Substitutions in an antibody Fv against a Coa1 family protein

The target is a cytochrome c oxidase assembly factor Coa1 family protein from Empedobacter stercoris.

Target sequence: MNRLTSNSDVMKHAMNIINHNPEIRQKLGTDIETDGMYIGNISISNNKGEANITVPIKGTKGTGSAIIVGKKEFDKWIYEKIAVQIDETGEVIQIEKVKE

Starting Fv, with VH and VL each numbered sequentially: VH: EVQLVESGAEVKKPGASVKVSCKASGYTFTSYAIHWVRQAPGQRLEWMGWIVARTGETKYSQKFQDRVTITRDTSASTAYMELSSLRSEDTAIYYCARNLKPQPLPPPELRNRALAYWGQGTLVTVSS VL: QSALTQPASVSGSPGQSITISCTGTSSDVDLFVSVSWFQQHPGKAPKLMLYDVSQRPSGVSSRFSGSKSGNTASLTISGLQAEDEADYYCSSTDENHPYVFGGGTKLTVL

The two are predicted to dock like this:
Amino acid sequence: MNRLTSNSDVMKHAMNIINHNPEIRQKLGTDIETDGMYIGNISISNNKGEANITVPIKGTKGTGSAIIVGKKEFDKWIYEKIAVQIDETGEVIQIEKVKE
Amino acid sequence: EVQLVESGAEVKKPGASVKVSCKASGYTFTSYAIHWVRQAPGQRLEWMGWIVARTGETKYSQKFQDRVTITRDTSASTAYMELSSLRSEDTAIYYCARNLKPQPLPPPELRNRALAYWGQGTLVTVSS
Amino acid sequence: QSALTQPASVSGSPGQSITISCTGTSSDVDLFVSVSWFQQHPGKAPKLMLYDVSQRPSGVSSRFSGSKSGNTASLTISGLQAEDEADYYCSSTDENHPYVFGGGTKLTVL
């Protein structure tokens, strides 16, 4: 079982952010969920973590891939990038995130 | 085999409109967008816009947004590009094209969106 | 507005290797995340030779290779042949257009 609670937390949290984005909902619809295995790395050690993954996603109106880049510090995930690429067009929709 | 077959060459006067068709075959038409790209003599390729075949949603480049209309007929597996208020500088070859299906790649910085399939091109000549 | 700069022309002899550059000239470092290269013979539609910097579509010779360093992408053609004589365009994305094309490079095979 490579699905740890921390892996589930990052995926669950990212999907929630994606499902609340109006532009992504316009393209993919509602009930957006993962539609396959992620590619990339999730590493978690004590109170720190990194996620650099891409995962297929599916909604009621279409399909795509979620791009999730983030770090976990003190039990919180901080996302440097959450984006969705739409299968039909190749268009990338970035959710505005951390500037630094 | 993916194929995009465009309508024949057109000769137009300034101020007229032109409508070019692009009939798709060899794939599920509603699964991809159709893009329109033009090339004036001796000039670079210019992306004009796309239409999502499934929904009819369009996106246009800023340069053409006031004059271009892209439509489709899903029952005919055909996309259309109409350019209005033609000028002599609109003389060009107009291509339809289809993108690759994007695939997830790690790290998430590389994404397939290249225009892999092209129509043969439609020459539109605008002369007084 | 983003721009892609290519040399106007390059030339080589049969059997040699040549490289065509494509340099982003404005602001956005992400412009070169997804770089494509097209070959265009006179009177023909563009043909995709490379995508995502270095990936070859099925049916494209391994003589065509791609790389990227900083804000410059490169197309290298090894074992140059007469049929390689064509115009070559790079392409990438900018914030307002899914596709931005370079000005093109005419390759002459001597």

All structures and binding effects here are computed, not measured, and may be mistaken.

Q: The first mutant changes VH Ser31 to Glu, Asn99 to Arg, Lys101 to Tyr and Arg111 to Met. The old residues respectively graze target Glu88, rest on Thr89, graze Asp87, and lie against Val92 near Lys81. True or false: this boosts affinity.

A: False; predicted affinity falls far below that of the starting design. No reliable complex emerges to explain why, though VH Glu31 might repel target Glu88.

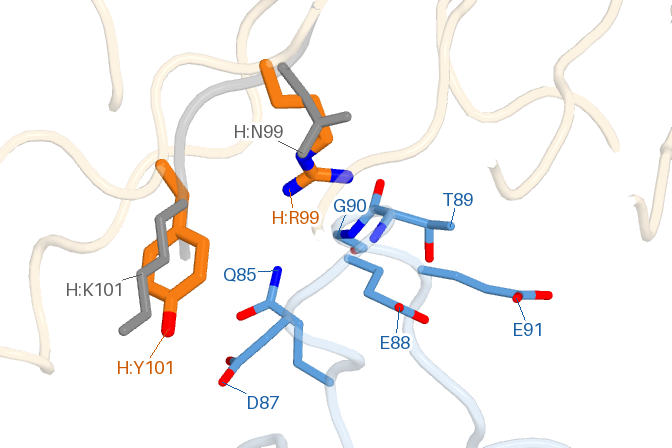
VH Asn99 to Arg and Lys101 to Tyr on the earlier pose (old side chains gray, new orange), with target Asp87, Glu88 and Thr89 in blue. Only one of the repeated predictions is pictured each time, with dashes for its possible hydrogen bonds; some don't hold up in repeat predictions, and the text doesn't count them.

Q: VH Leu105 hydrogen-bonds through its backbone to target Thr54, while VH Leu110 has no lasting contact. Would VH Leu105 to Lys with Leu110 to Pro be preferred over the running best?

A: Yes, it is predicted to bind better and becomes the running best. VH Lys105 keeps the backbone bond, and VH Lys59 gains a salt bridge to target Glu91. VH Pro110 adds no steady contact but may stiffen the CDR-H3 loop.

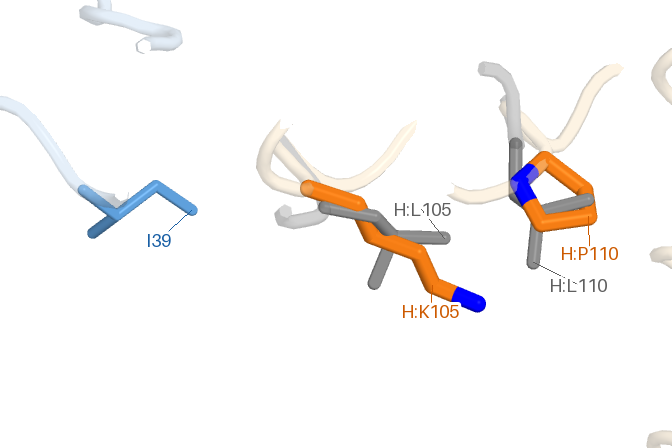
VH Leu105 to Lys and Leu110 to Pro, with target Ile39.

Q: VH Glu57 pairs with target Lys27, VH Lys105 bonds to target Thr54, and VL Tyr99 brushes target Thr89. True or false: VH Glu57 to Asp, VH Lys105 to Phe and VL Tyr99 to Trp make a weaker binder.

A: True, it is computed to be far weaker, with no trustworthy pose. The shorter Asp may fall short of target Lys27, or the larger rings may crowd the interface.

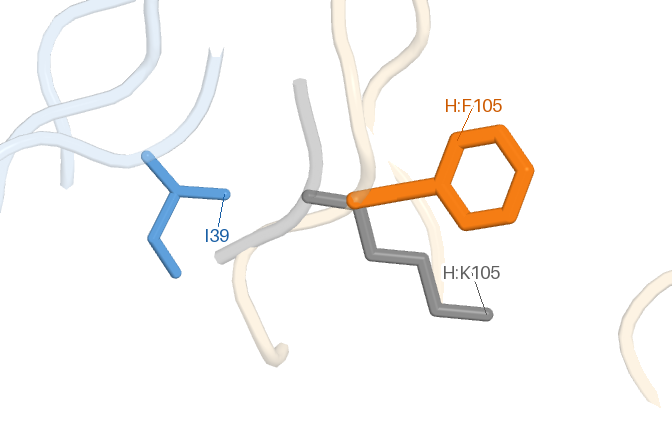
VH Lys105 to Phe, with target Ile39.

Q: Consider VH Trp50 to Phe, Arg54 to Ser, Pro106 to Thr and Arg111 to Tyr. On the target, the tryptophan meets Thr89, the first arginine Lys61 and Glu88, the proline Ile39 and Gly40, and the second arginine Ile67 and Gln85. Would binding suffer?

A: Yes, modelled binding suffers badly, and the Fv cannot be placed with confidence. Serine cannot form the salt bridge to target Glu88, one plausible cause among several.

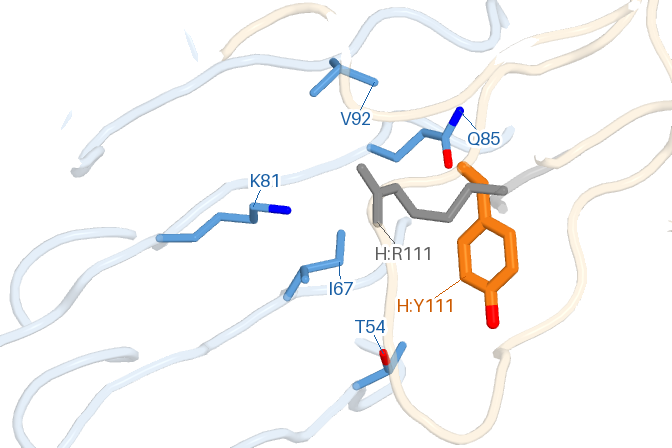
VH Arg111 to Tyr, with target Ile67, Lys81 and Gln85.

Q: This mutant combines VH Asn99 to Arg with VL Phe32 to Met, Val33 to Asp and His97 to Asn. Only VH Asn99 has steady contacts, with the backbone of target Glu88 and with Thr89. True or false: affinity rises.

A: True, predicted affinity goes up, and all four are carried forward. VH Arg99 hydrogen-bonds to the backbones of target Ile86 and Asp87 and lies along Thr89 and Gly90, although the VH Lys59 salt bridge disappears. Arginine's reach and multiple donors probably suit this loop, but the first mutant also had it, so context matters.

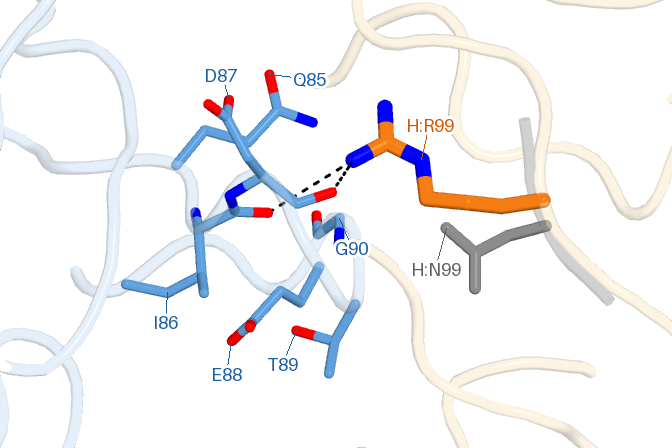
VH Asn99 to Arg, with target Gln85 through Gly90.

Q: In CDR-H1, VH Ser31 skims target Glu88, while VH Ala33 shares a backbone hydrogen bond with it and sits against target Thr89. Would VH Ser31 to His with Ala33 to Gln engage the target better?

A: No, the running best is predicted to bind far better. The mutant's pose is uncertain, but such a close backbone approach may leave no room for glutamine.

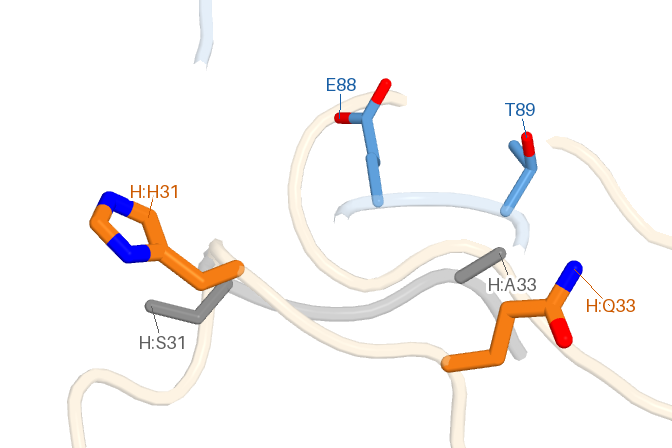
VH Ala33 to Gln and Ser31 to His, with target Glu88 and Thr89.

Q: Take VH Thr30 to Phe, Glu57 to Met and Pro107 to Ile, plus VL Asp30 to Glu. The threonine grazes target Glu88, the original glutamate pairs with target Lys27, the proline nestles among target Asn52, Ile53, Ile67 and Val69, and the aspartate has no steady partner. True or false: binding weakens.

A: True, it is expected to weaken greatly, and no dependable complex forms. Losing the charge pair or the proline's fit could be responsible.

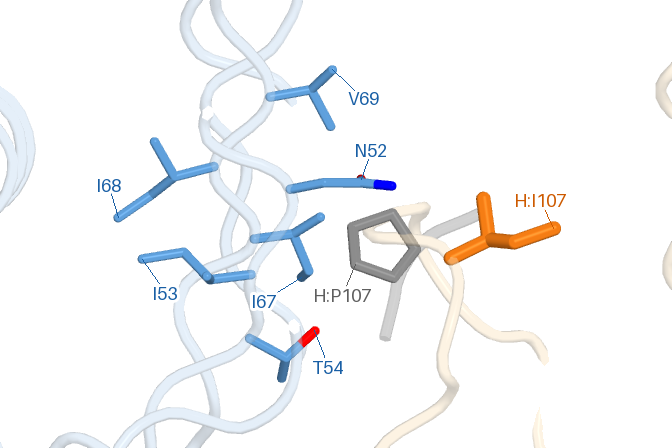
VH Pro107 to Ile on the earlier pose, with target Asn52, Ile53, Ile67 and Val69.

Q: VH Val52 rests on target Glu88, VH Lys105 bonds to target Thr54, VH Glu109 skims target Lys81 and Val92, and VL Asp30 is unengaged. Would binding suffer with VH Val52 to Ala, Lys105 to Arg and Glu109 to Arg, plus VL Asp30 to Glu?

A: Yes, predicted binding suffers. VH Ala52 only brushes target Glu88 and Thr89, neither new arginine holds a contact, and VH Arg99 loses its bond to target Ile86. Alanine may be too small to fill valine's place.

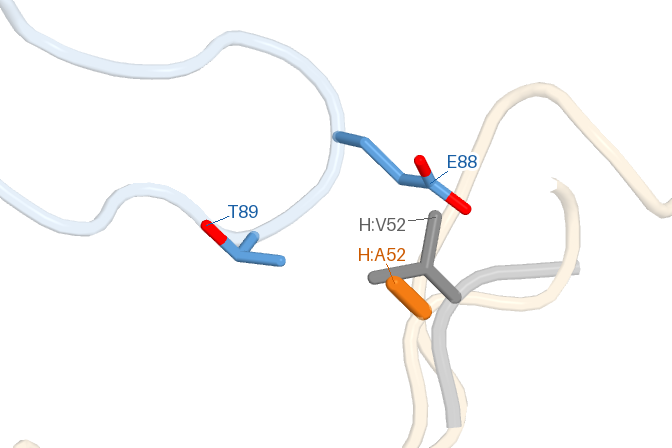
VH Val52 to Ala, with target Glu88 and Thr89.

Q: VH Pro104 lightly touches target Ile39, Thr54 and Ser65, as VH Glu109 does target Lys81 and Val92. True or false: VH Pro104 to Arg with Glu109 to Arg boosts affinity.

A: True, computed affinity rises, making this the running best. VH Arg104 stretches across target Thr54, Val55 and Pro56 and hydrogen-bonds to Ser65. VH Pro108 settles onto target Asn52 through Thr54, while VH Lys105 gives up its backbone bond. Since VH Arg109 merely grazes target Ile67, the added coverage of the strands is the likelier cause.

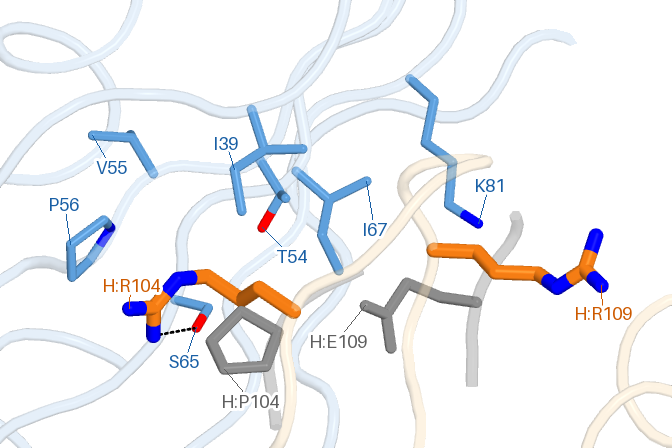
VH Pro104 to Arg and Glu109 to Arg, with target Thr54, Pro56, Ser65 and Ile67.

Q: VH Arg54 bonds to target Lys61 and Glu88, VH Glu57 to target Lys27, and VH Arg113 to the backbone of target Gly90. Would VH Arg54 to Asp, Glu57 to Leu and Arg113 to Gln be preferred?

A: No, the prediction strongly favors the running best and finds no convincing pose for the mutant. Removing two salt bridges and placing an acid near target Glu88 probably spoils the charge match.

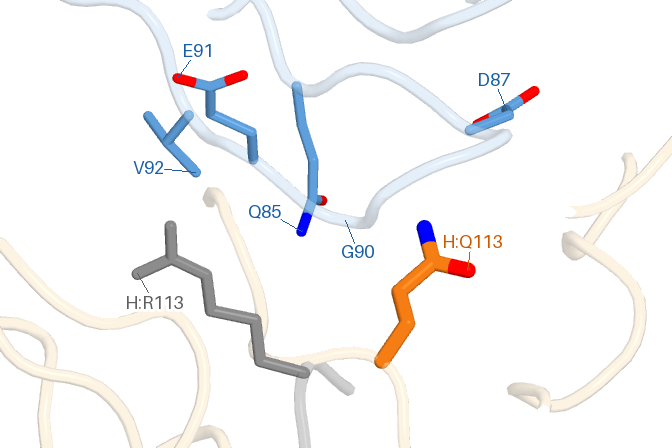
VH Arg113 to Gln, with target Gly90, Glu91 and Val92.

Q: VH Tyr32 just reaches target Glu88, and VH Glu57 pairs with target Lys27. True or false: VH Tyr32 to Leu with Glu57 to Ser makes a weaker binder.

A: True, it is modelled as much weaker. VH Leu32 presses against target Glu88, but VH Ser57 finds no partner and VH Arg104 loses its bond to target Ser65. The new packing apparently cannot repay those losses.

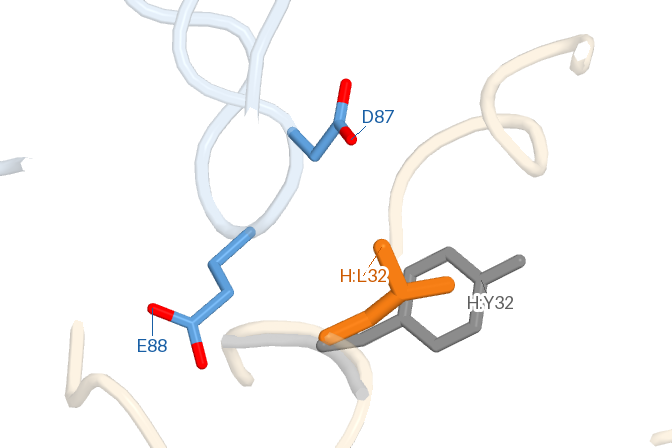
VH Tyr32 to Leu, with target Asp87 and Glu88.

Q: VH Arg104 covers target Thr54 through Pro56 and Ser65, and VL Asp30 now forms a salt bridge with target Lys97. If VH Arg104 to Met and VL Asp30 to Ile were made, would binding suffer?

A: Yes, predicted binding drops sharply, leaving the pose unresolved. Both substitutions replace charged groups with nonpolar ones, so either lost polar contact could matter.

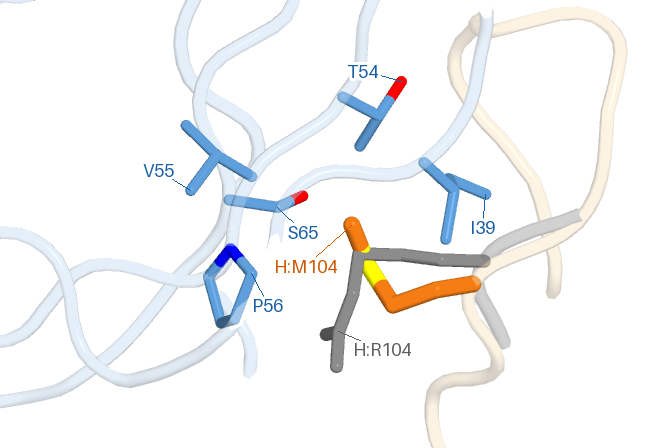
VH Arg104 to Met, with target Thr54, Pro56 and Ser65.

Q: VH Tyr32 and Val52 both meet target Glu88, the tyrosine only faintly. True or false: VH Tyr32 to Trp with Val52 to Asn raises affinity.

A: False; computed affinity falls steeply. VH Trp32 makes only glancing contact, VH Asn52 lies on target Thr89, and the Fv shifts, costing VH Arg99 and Arg104 their bonds to target Ile86 and Ser65. Extra bulk or polarity here may unseat the whole interface.

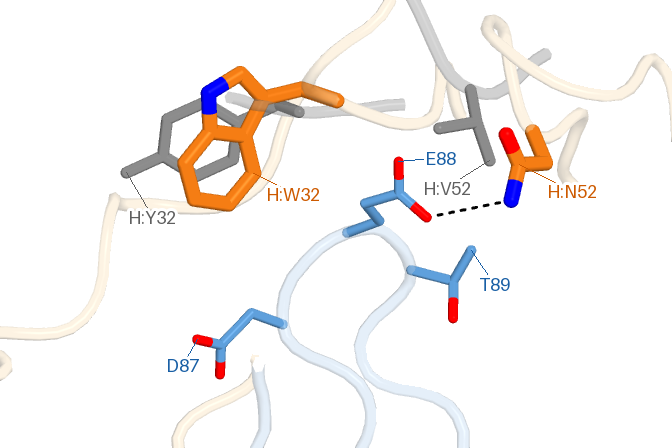
VH Val52 to Asn and Tyr32 to Trp, with target Asp87, Glu88 and Thr89.

Q: Consider VH Tyr32 to Phe, Arg54 to His, Arg99 to Ser and Arg104 to Lys. The tyrosine skims target Glu88, while the arginines bond in turn to target Lys61 and Glu88, to Ile86 and Asp87, and to Ser65. Would this mutant be preferred?

A: No, the running best is expected to bind far better. Without a credible pose the cause is unclear, but none of the replacements matches arginine's reach and hydrogen bonding.

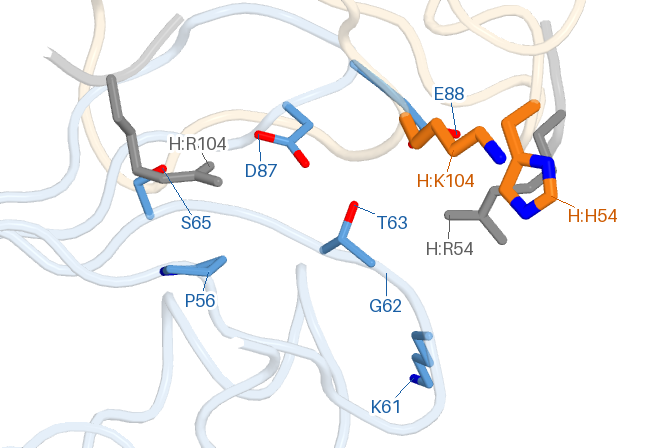
VH Arg104 to Lys and Arg54 to His on the earlier pose, with target Lys61, Ser65 and Glu88.

Q: VH Pro108 lies on target Asn52 through Thr54, and VH Pro110 now rests against target Ile67 and Val92. True or false: VH Pro108 to Thr with Pro110 to His weakens binding.

A: True, predicted binding is far weaker. Neither new residue stays in contact, and VH Arg99 and Arg104 lose part of their hold, although VH Pro106 and Pro107 gain packing. The loop probably takes a less suitable shape.

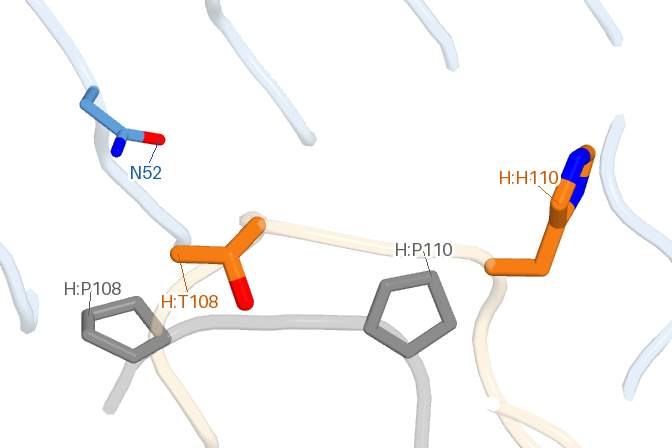
VH Pro108 to Thr and Pro110 to His, with target Asn52 and the old binder laid onto the new pose.

Q: Take VH His35 to Asn, Arg99 to Leu, Pro108 to Leu and Arg111 to Leu. The originals respectively graze target Thr89, bond to Ile86 and Asp87, cover Asn52 through Thr54, and bond to Gln85. Would binding suffer?

A: Yes, modelled binding declines. VH Leu99 still meets target Thr89, but its side chain cannot donate hydrogen bonds, a likely cost. The other leucines scarcely reach the target, and VH Asn35 has no steady contact.

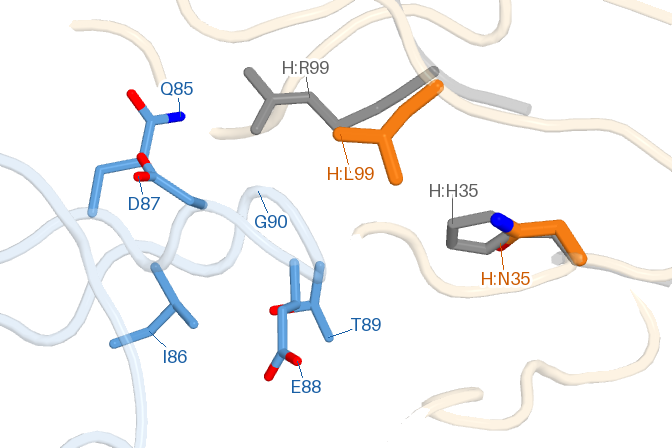
VH Arg99 to Leu and His35 to Asn, with target Ile86, Asp87 and Thr89.

Q: VH Pro108 covers target Asn52 through Thr54, while VH Ala53 and VL Pro98 have no lasting contacts. True or false: VH Ala53 to Pro, VH Pro108 to Gly and VL Pro98 to Ala boost affinity.

A: True, predicted affinity goes up, and all three are kept. The VH Gly108 backbone hydrogen-bonds to target Thr54 and Lys81, VH Arg104 gains a salt bridge to target Asp87, and VH Lys105 meets target Ile39. Glycine may let the backbone approach more closely, though the other substitutions could help indirectly.

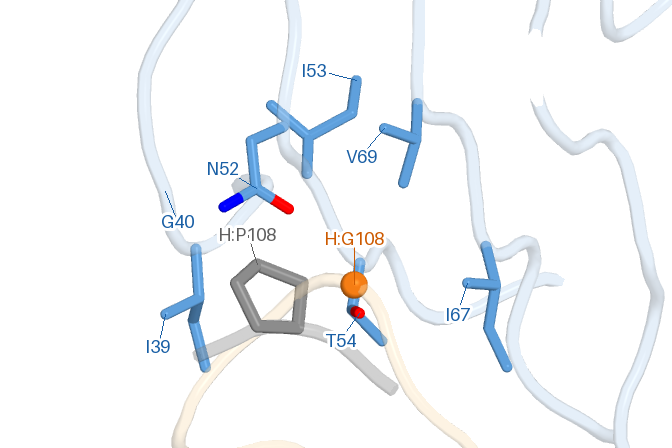
VH Pro108 to Gly, with target Asn52, Ile53 and Thr54.

Q: VH Ser31 brushes target Glu88, while VH Arg54 forms a salt bridge with it and bonds to the backbone of target Lys61. Would VH Ser31 to Asn with Arg54 to Ile be preferred?

A: No, the running best is computed to bind far better. Both new residues only graze target Glu88. Since little changes at VH position 31, losing the arginine's two polar contacts is the likelier cause.

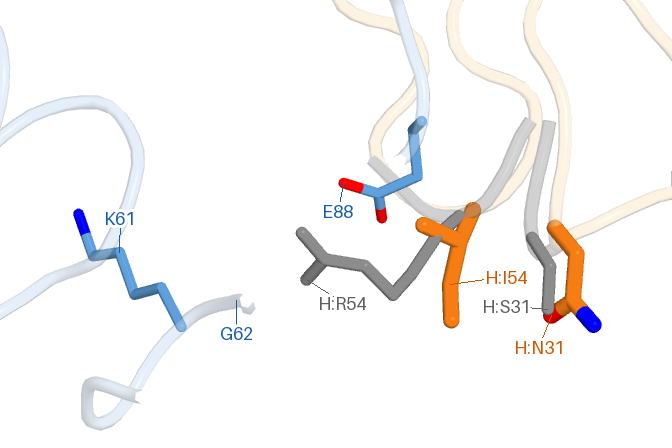
VH Arg54 to Ile and Ser31 to Asn, with target Lys61, Gly62 and Glu88.

The overall best carries VH Ala53 to Pro, Asn99 to Arg, Pro104 to Arg, Leu105 to Lys, Pro108 to Gly, Glu109 to Arg and Leu110 to Pro, with VL Phe32 to Met, Val33 to Asp, His97 to Asn and Pro98 to Ala. It is predicted to bind far better than the start, with a confidently modelled interface.

Final sequence: VH: EVQLVESGAEVKKPGASVKVSCKASGYTFTSYAIHWVRQAPGQRLEWMGWIVPRTGETKYSQKFQDRVTITRDTSASTAYMELSSLRSEDTAIYYCARRLKPQRKPPGRPRNRALAYWGQGTLVTVSS VL: QSALTQPASVSGSPGQSITISCTGTSSDVDLMDSVSWFQQHPGKAPKLMLYDVSQRPSGVSSRFSGSKSGNTASLTISGLQAEDEADYYCSSTDENNAYVFGGGTKLTVL

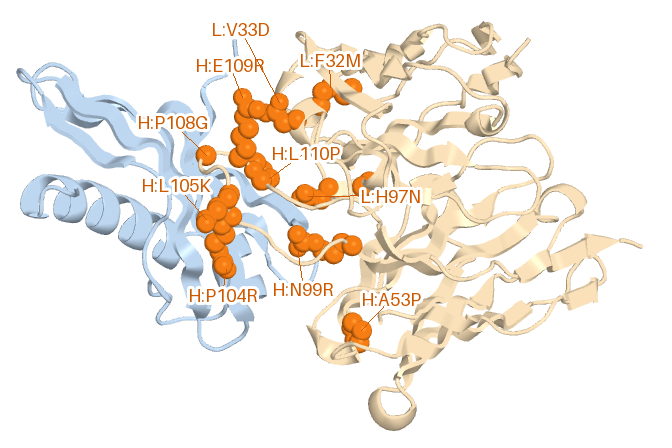
The final complex, with the target pale blue, the binder pale orange and side chains that differ from the start as orange spheres.

The predictions favor a binder that surrounds the target's acidic loop at Asp87 and Glu88 with arginines. VH Arg54 and Arg104 supply salt bridges, while VH Arg99 and Arg113 hydrogen-bond to the target backbone. Small VH Ala33 and hydrophobic VH Trp50 and Val52 fit closely around that loop. Acids at VH 57 and VL 30 pair with target Lys27 and Lys97, and VL Asn97 bonds to the backbone of target Val92.

Along the target's strands, they favor compact residues: VH Pro107 against target Ile39 and Ile53, VH Gly108 offering its backbone, and VH Pro110 against target Ile67 and Val92. They disfavor removing the paired charges, shortening the bonding arginines, or adding bulk at VH 32 and 33. Because every mutant combines substitutions, each single-position preference remains an inference.